# Fitting a minibinder to a PepSY domain protein

The surface this binder covers consists of a helix, nearby loops and a little strand structure on a PepSY domain-containing protein from Paracoccus. Every structure and outcome described here is a computed prediction, and none rests on a measurement.

Target sequence: MKHGYPATLLLCLSLGTPMAAHASSEAAWDLLRQDLTAACKRLAQEIAPDAEISLRLNEFGSESYAVALVTMEKSAGPELSVCVYDKQSGQAQLTTAFPEAEE

Starting minibinder, 92 residues: PTPRQYVSLIMFLIHRAARGDEEVLELIVELTIEIVAENSPEDVREIIRLLEEKREEAENSPDAGSPETQLVIAITSATIDLFKALLELKEN

Modelled complex:
């Protein structure tokens, strides 16, 4: 009588499978990719509110960080930066723009 | 994915949960079950060892006294215990 909870726990576990047969690792990578994208786009939009932003993700990155290559399409031409996302804090930083090739 | 890549992903989820996204806890459990089912016992043991290292790092952190870091330690400990229990069931 005191230990009548096992069926309830099984029902709770079954609710974690959405309508598509996705592996849990794919769902976890998708979440990281979404968080990386959202954080990096927000930072780029603050710096370049009128620029079209595109990202090239490297969510594997390093042990503690995920990285995105950020292209900000401005009227004067594209600017390239790197966004570094801290997987632990959920915070991102955007580098200053990479310089164009100069002599 | 390598054991280090799995641990990196698990720790991302744990920190997200510690910041208040409690829905991620179910994903951590499901991911642990998947990893034990789909990987060799040798790789699972390496994942456990790496998670124990991550727990020690959090325990030795300047932030160890914070409520968020204590929650990270607690969730990491629970995840390690789940890995060990599932590995024991798989091998027995």
């Amino acid at each position: 009588m005191k230990h009548g909870y096992p069926a309830t726990l099984l029902l709770c576990l079954s609710l974690g499978t959405p309508m598509a047969a996705h592996a849990s690792s794919e769902a976890a990578w998708d979440l990281l990719r979404q968080d990386l994208t959202a954080a990096c786009k927000r930072l780029a939009q603050e710096i370049a509110p009128d620029a079209e932003i595109s990202l090239r993700l490297n969510e594997f990155g390093s042990e503690s960080y995920a990285v995105a290559l950020v292209t900000m399409e401005k009227s004067a031409g594209p600017e390239l930066s790197v966004c570094v996302y801290d997987k632990q804090s959920g915070q991102a930083q955007l580098t200053t723009a990479f310089p164009e090739a100069e002599e | 994915p390598t054991p280090r890549q799995y641990v990196s992903l698990i720790m991302f989820l744990i920190h997200r949960a510690a910041r208040g996204d409690e829905e991620v806890l179910e994903l951590i459990v499901e991911l642990t079950i998947e990893i034990v089912a789909e990987n060799s016992p040798e790789d699972v043991r390496e994942i456990i060892r790496l998670l124990e290292e991550k727990r020690e790092e959090a325990e030795n952190s300047p932030d160890a006294g914070s409520p968020e870091t204590q929650l990270v330690i607690a969730i990491t400990s629970a995840t390690i215990d789940l890995f060990k229990a599932l590995l024991e069931l798989k091998e027995n």

The target helix presents Ser24, Ser25, Ala28, Trp29, Leu31, Leu32 and Asp35, while the loops contribute Phe60, Glu63 and Lys87 to Ser89. Each mutant is compared with the parent sequence, meaning the best design so far.

## 1. Position 12

Is complex formation favoured or disfavoured by changing binder phenylalanine 12 to tryptophan? It is predicted to be favoured, and the replacement stays. Both rings rest against target Leu31, Leu32, Asp35 and Lys87, but tryptophan adds a hydrogen bond to target Tyr85. Its ring NH, which phenylalanine lacks, probably explains the gain.

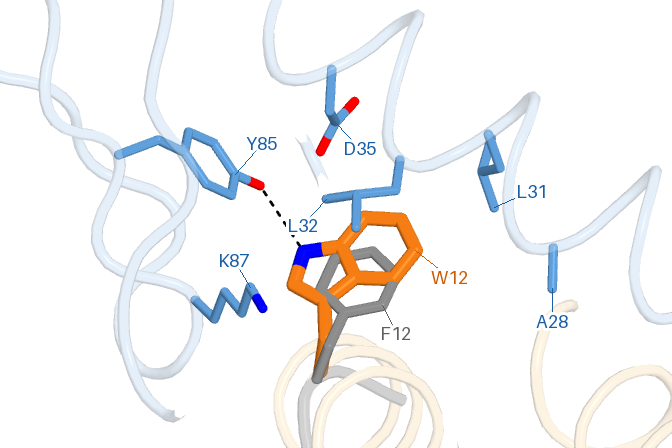
Phenylalanine 12 (old, gray) to tryptophan (new, orange), with target Ala28, Leu31, Leu32, Asp35, Tyr85 and Lys87 in blue. Throughout, dashed lines are the polar contacts of just the one model drawn; only those that persist from model to model count as bonds in the text.

## 2. Position 16

Is binding preserved on changing binder arginine 16 to lysine? No, predicted binding falls sharply, so arginine remains. Arg16 lies against target Leu31 and forms a salt bridge with Asp35. Lysine keeps the charge, but its shorter reach may suit this parent poorly. The mutant cannot be placed reliably enough to check.

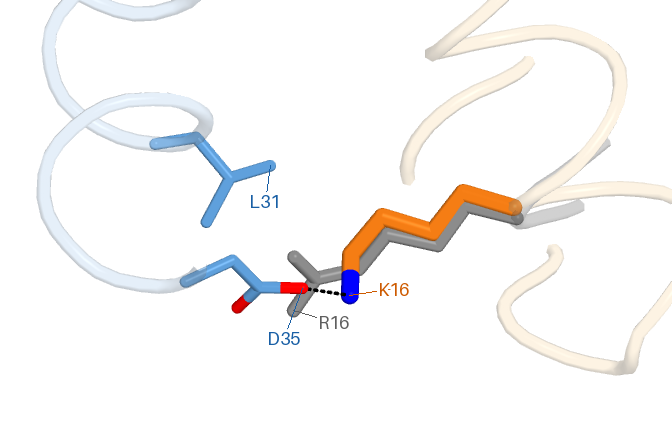
Arginine 16 to lysine, with target Leu31 and Asp35.

## 3. Position 15

Does changing binder histidine 15 to aspartate reduce binding? Yes, modelled binding drops steeply, and the mutant is discarded. His15 leans on target Gln88, and a short, charged side chain may be a poor substitute for its ring. Where aspartate would sit is uncertain.

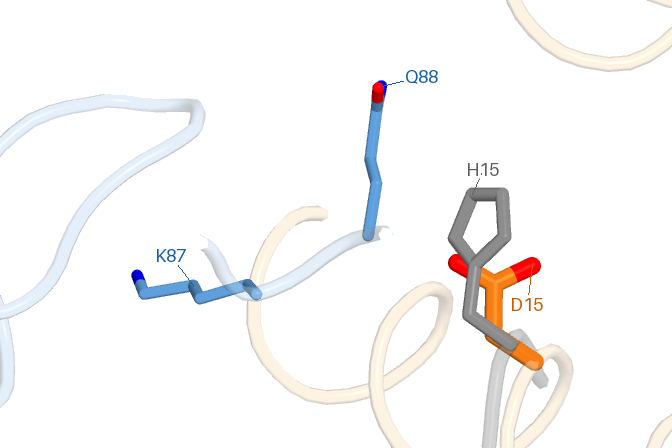
Histidine 15 to aspartate, with target Lys87 and Gln88.

## 4. Positions 15 and 26

Is complex formation favoured by changing binder histidine 15 to tyrosine and glutamate 26 to leucine? It is strongly disfavoured in the prediction, so the parent sequence stands. Tyrosine could still offer target Gln88 a ring, and Glu26, in the second helix, has no lasting target contact. With no dependable model of the complex, neither replacement can be singled out.

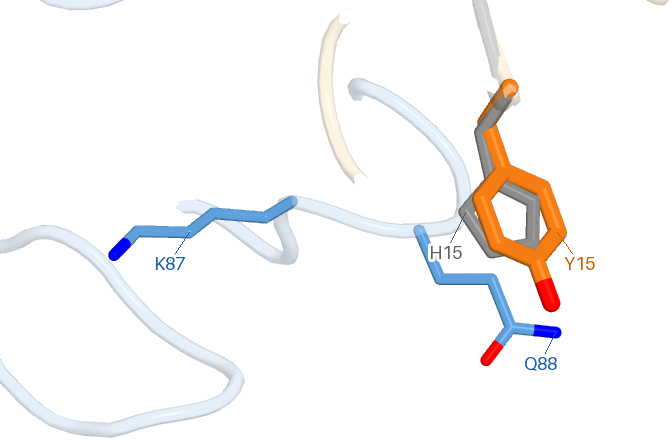
Histidine 15 to tyrosine, overlaid on the parent's pose, with target Lys87 and Gln88.

## 5. Positions 9, 19, 24 and 34

Is binding preserved on changing binder leucine 9 to glutamate, arginine 19 to histidine, valine 24 to alanine and glutamate 34 to aspartate? No, it is predicted to weaken, and none is kept.

In the parent, Leu9 meets target Ala28, Trp29 and Leu32, while Val24 only grazes target Leu31. Arg19 hydrogen-bonds to the target backbone at Gln88 and Ser89, as Glu34 does at Ser24 and Ser25. Putting charge on a hydrophobic patch or shortening these polar side chains could each be costly, though the new contacts are unresolved.

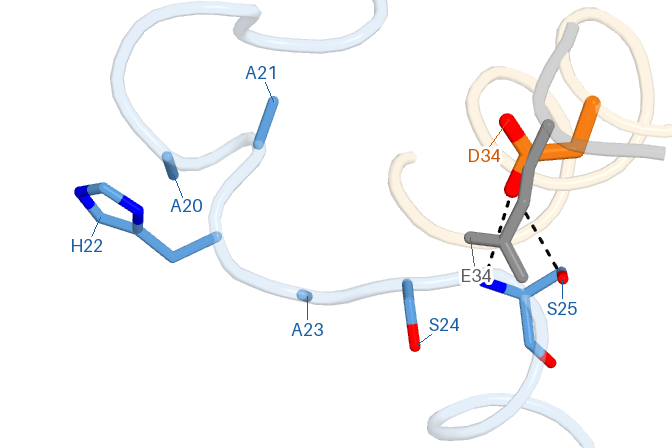
Glutamate 34 to aspartate, with target Ala20 through Ser25.

## 6. Position 30

Does changing binder glutamate 30 to arginine reduce binding? Yes, computed binding declines, so glutamate stays. Glu30, in the second helix, merely brushes target Ser24, and the mutant's placement is uncertain. The contacts do not explain the cost of reversing this charge.

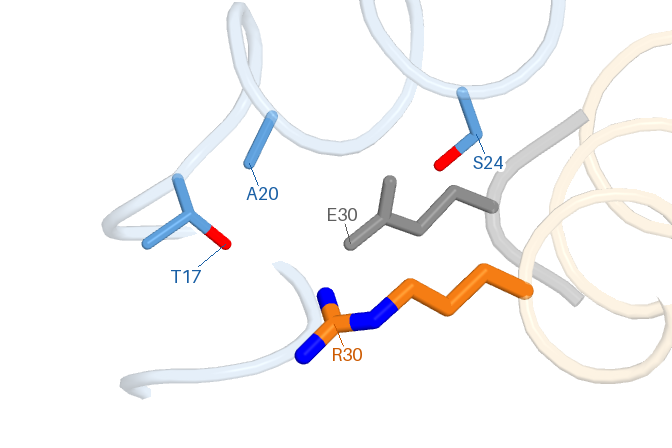
Glutamate 30 to arginine, with target Thr17, Ala20 and Ser24.

## 7. Positions 9 and 12

Is the complex favoured or disfavoured by changing binder leucine 9 to tyrosine and tryptophan 12 to isoleucine? It is predicted to be heavily disfavoured, and both are dropped. No trustworthy arrangement emerges. Isoleucine cannot supply tryptophan's broad face or its hydrogen bond to target Tyr85, and tyrosine may crowd target Ala28 and Trp29, so either could contribute.

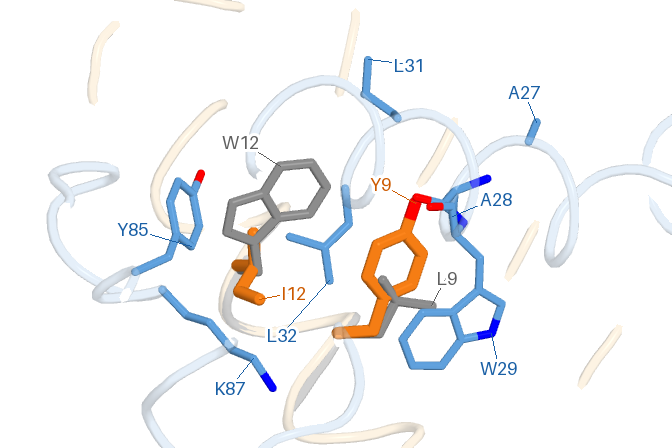
Tryptophan 12 to isoleucine and leucine 9 to tyrosine, overlaid on the parent's pose, with target residues including Ala28, Trp29, Leu32 and Tyr85.

## 8. Position 15

Is binding preserved on changing binder histidine 15 to phenylalanine? It is preserved and improved in the prediction, making this the new parent sequence. Both rings contact target Gln88. The larger, less polar phenyl ring may cover the glutamine better, although the earlier tyrosine mutant warns against assuming that any aromatic will do.

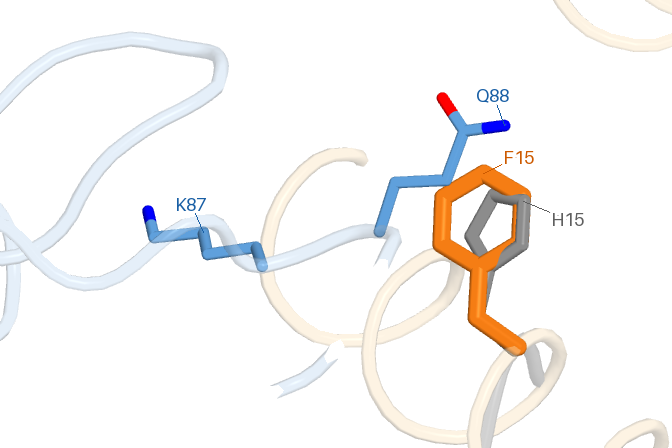
Histidine 15 to phenylalanine, with target Lys87 and Gln88.

## 9. Position 16

With Phe15 in place, does changing binder arginine 16 to lysine reduce binding? Yes, the predicted loss is again large, and arginine is retained. Its broad charged tip may reach target Asp35 more easily while its stem lies along target Leu31, but the mutant gives no reliable structure for comparison.

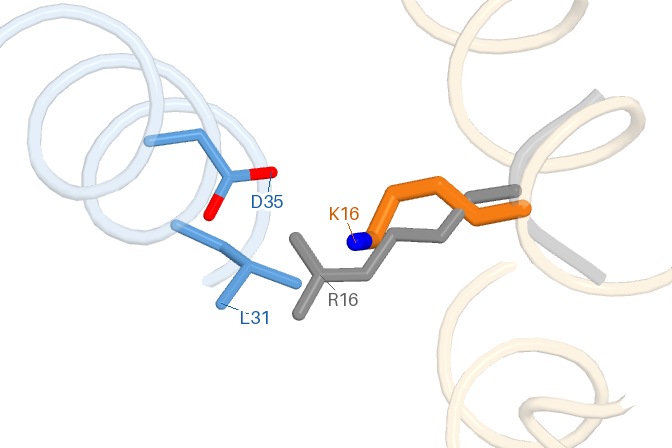
Arginine 16 to lysine, overlaid on the parent's pose, with target Leu31 and Asp35.

## 10. Positions 9 and 19

Is complex formation favoured by changing binder leucine 9 to methionine and arginine 19 to glycine? No, it is computed to be strongly disfavoured, and neither is adopted. Methionine offers target Ala28 and Trp29 a more flexible hydrophobic partner. Glycine removes the side chain that bonds to the target backbone at Gln88 and Ser89, and may loosen the binder's helix. Either could matter, as the bound arrangement is unresolved.

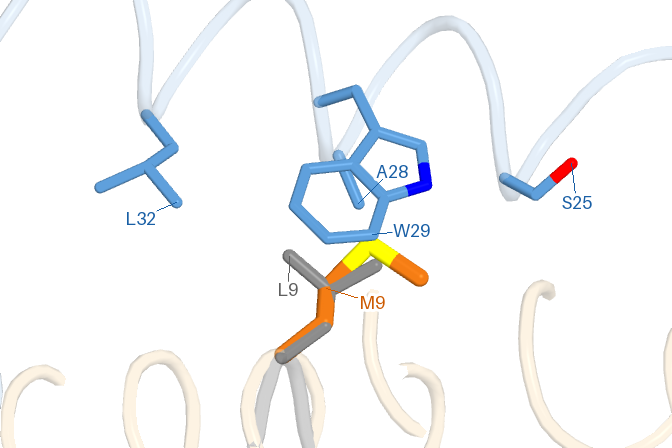
Leucine 9 to methionine, overlaid on the parent's pose, with target Ser25, Ala28, Trp29 and Leu32.

## 11. Positions 15, 16, 19 and 86

Is binding preserved on changing binder phenylalanine 15 to methionine, arginine 16 to tyrosine, arginine 19 to serine and leucine 86 to histidine? No, expected binding is far weaker, and the parent stands. The mutant, which cannot be positioned with confidence, gives up the ring against target Gln88, the charge facing Asp35 and probably the reach to the loop backbone. Binder Leu86 has no regular target contact. The individual effects cannot be separated.

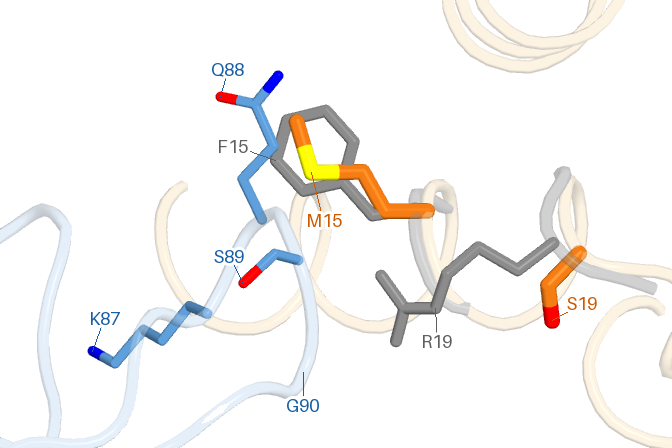
Arginine 19 to serine and phenylalanine 15 to methionine, overlaid on the parent's pose, with target Lys87 through Gly90.

## 12. Position 6

Does changing binder tyrosine 6 to tryptophan reduce binding? No, it increases predicted binding and is carried forward. Tyr6, in the first helix, makes no consistent target contact, whereas the larger tryptophan reaches target Ser25. Binder Glu34 also gains contact with target Ala21. Fuller coverage of this end of the target helix plausibly helps.

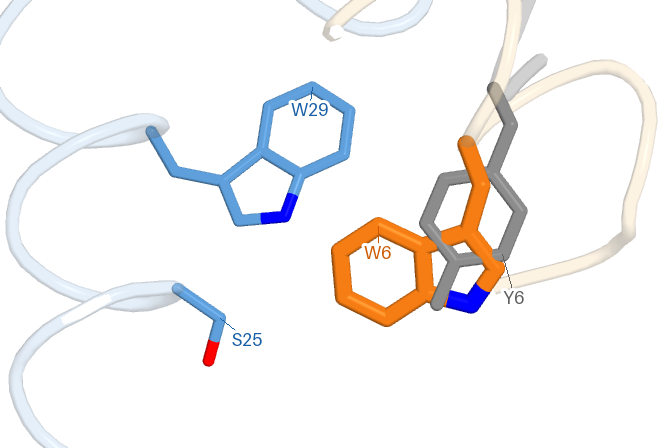
Tyrosine 6 to tryptophan, with target Ser25 and Trp29.

## 13. Positions 12 and 31

Is the complex favoured or disfavoured by changing binder tryptophan 12 to tyrosine and leucine 31 to phenylalanine? It is predicted to be greatly disfavoured, so both are discarded.

Tyr12 hydrogen-bonds to target Asp35 as well as Tyr85, but loses touch with target Leu31. Binder Phe31 keeps leucine's contact with target Ser25 and adds Ala28. Meanwhile the binder shifts, separating its Trp6 from target Ser25 and its Arg19 from target Ser89. These losses seem to outweigh the new contacts.

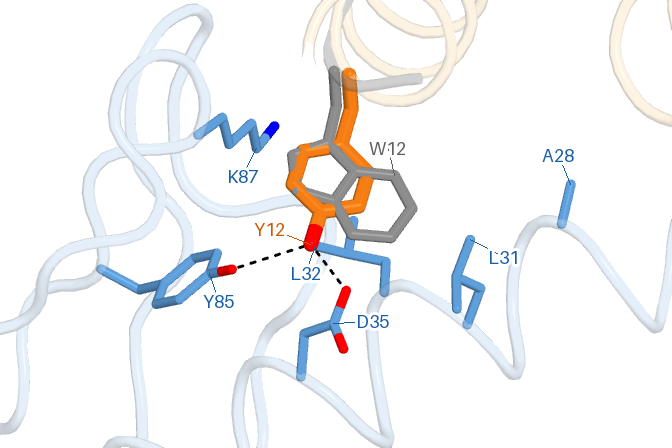
Tryptophan 12 to tyrosine, with target Ala28, Leu31, Leu32, Asp35, Tyr85 and Lys87.

## 14. Positions 29 and 88

Is binding preserved on changing binder valine 29 to alanine and glutamate 88 to alanine? Yes, modelled binding improves, and both join the parent sequence. Neither position, in the second and fourth helices respectively, steadily touches the target before or after. Alanine's preference for helices might help, but the contacts offer no explanation.

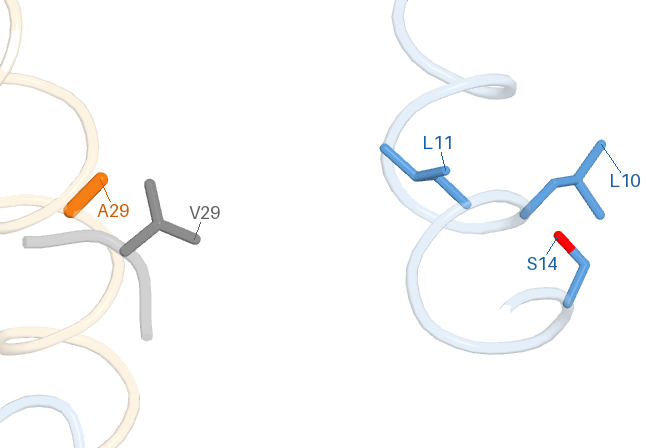
Valine 29 to alanine, with target Leu10, Leu11 and Ser14.

## 15. Position 85

Does changing binder alanine 85 to valine reduce binding? No, predicted binding holds about level, and the parent keeps alanine. Neither side chain at this fourth-helix site makes a persistent target contact, which fits the lack of effect.

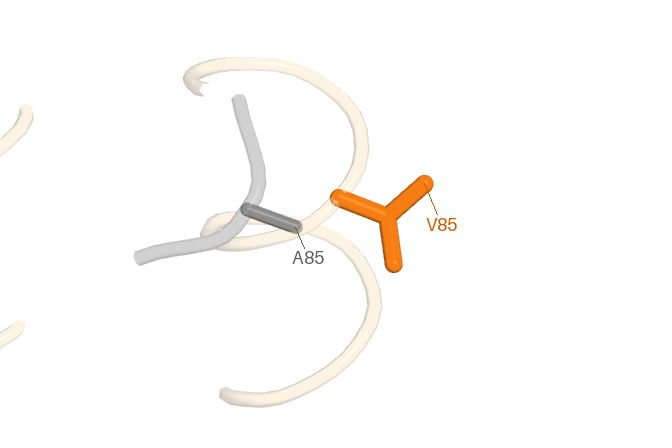
Alanine 85 to valine, with no target residue near enough to draw.

## 16. Positions 16, 33, 58 and 61

Is complex formation favoured by changing binder arginine 16 to lysine, isoleucine 33 to threonine, alanine 58 to leucine and serine 61 to alanine? It is predicted to be favoured, and all four are kept.

Lys16 now does what arginine did, resting on target Leu31 and forming a salt bridge with Asp35. The other sites, in the second helix, third helix and a loop, have no steady target contact in either design. Since lysine alone fares badly in earlier parents, these companions or the intervening replacements may help accommodate it. No single replacement can be credited.

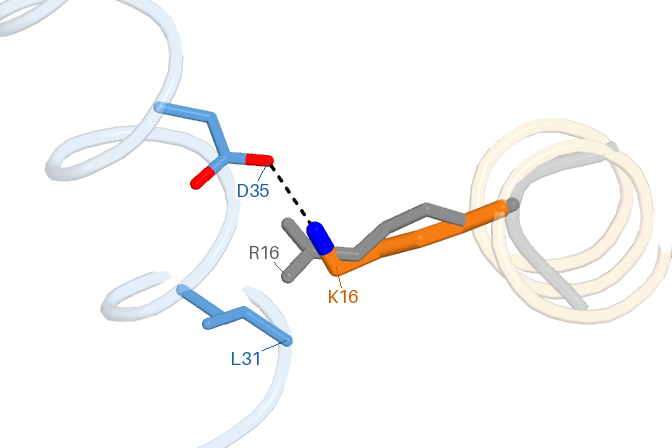
Arginine 16 to lysine, with the old binder overlaid on the new pose beside target Leu31 and Asp35.

## What this target wants from a binder

The last mutant is the best design overall, with a confidently modelled interface and far better predicted binding than the start.

Final sequence: PTPRQWVSLIMWLIFKAARGDEEVLELIAELTTEIVAENSPEDVREIIRLLEEKREELENAPDAGSPETQLVIAITSATIDLFKALLALKEN

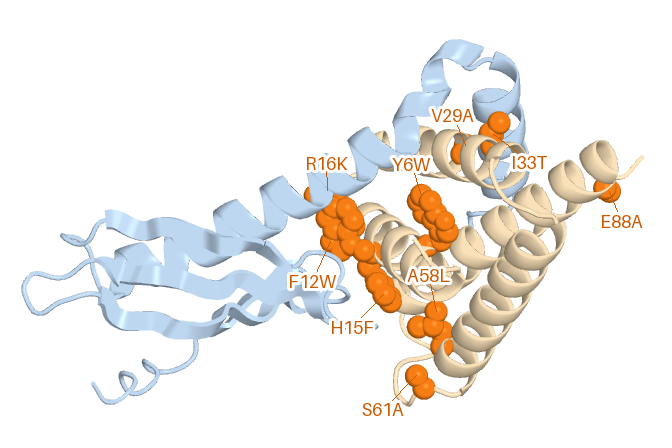
The final complex, with the target pale blue, the binder pale orange and side chains that differ from the start as orange spheres.

The predictions favour an interface carried mainly by the binder's first helix. Tryptophan at 12 covers target Leu31 and Leu32 while hydrogen-bonding to Tyr85. Around it, the preferred side chains are tryptophan at 6 against target Ser25, leucine at 9 against target Ala28 and Trp29, and phenylalanine at 15 against target Gln88. Position 16 supplies a positive charge for target Asp35, with arginine tolerated across more backgrounds than lysine.

Polar side chains complete the modelled interface. Binder Arg19 bonds to the target backbone at Gln88 and Ser89, binder Glu34 to target Ser24 and Ser25, and binder Ser8 and Lys54 to target Glu63. Positions 9, 19 and 34 change only in combinations, and 8 and 54 never change, so their requirements are less certain.

The predictions argue against aspartate at 15 and arginine at 30 and, more tentatively, against shrinking the side chains at 12, 19 or 34. They also favour judging each replacement in its full sequence, since neither a conserved charge nor an extra hydrogen bond guarantees a better design.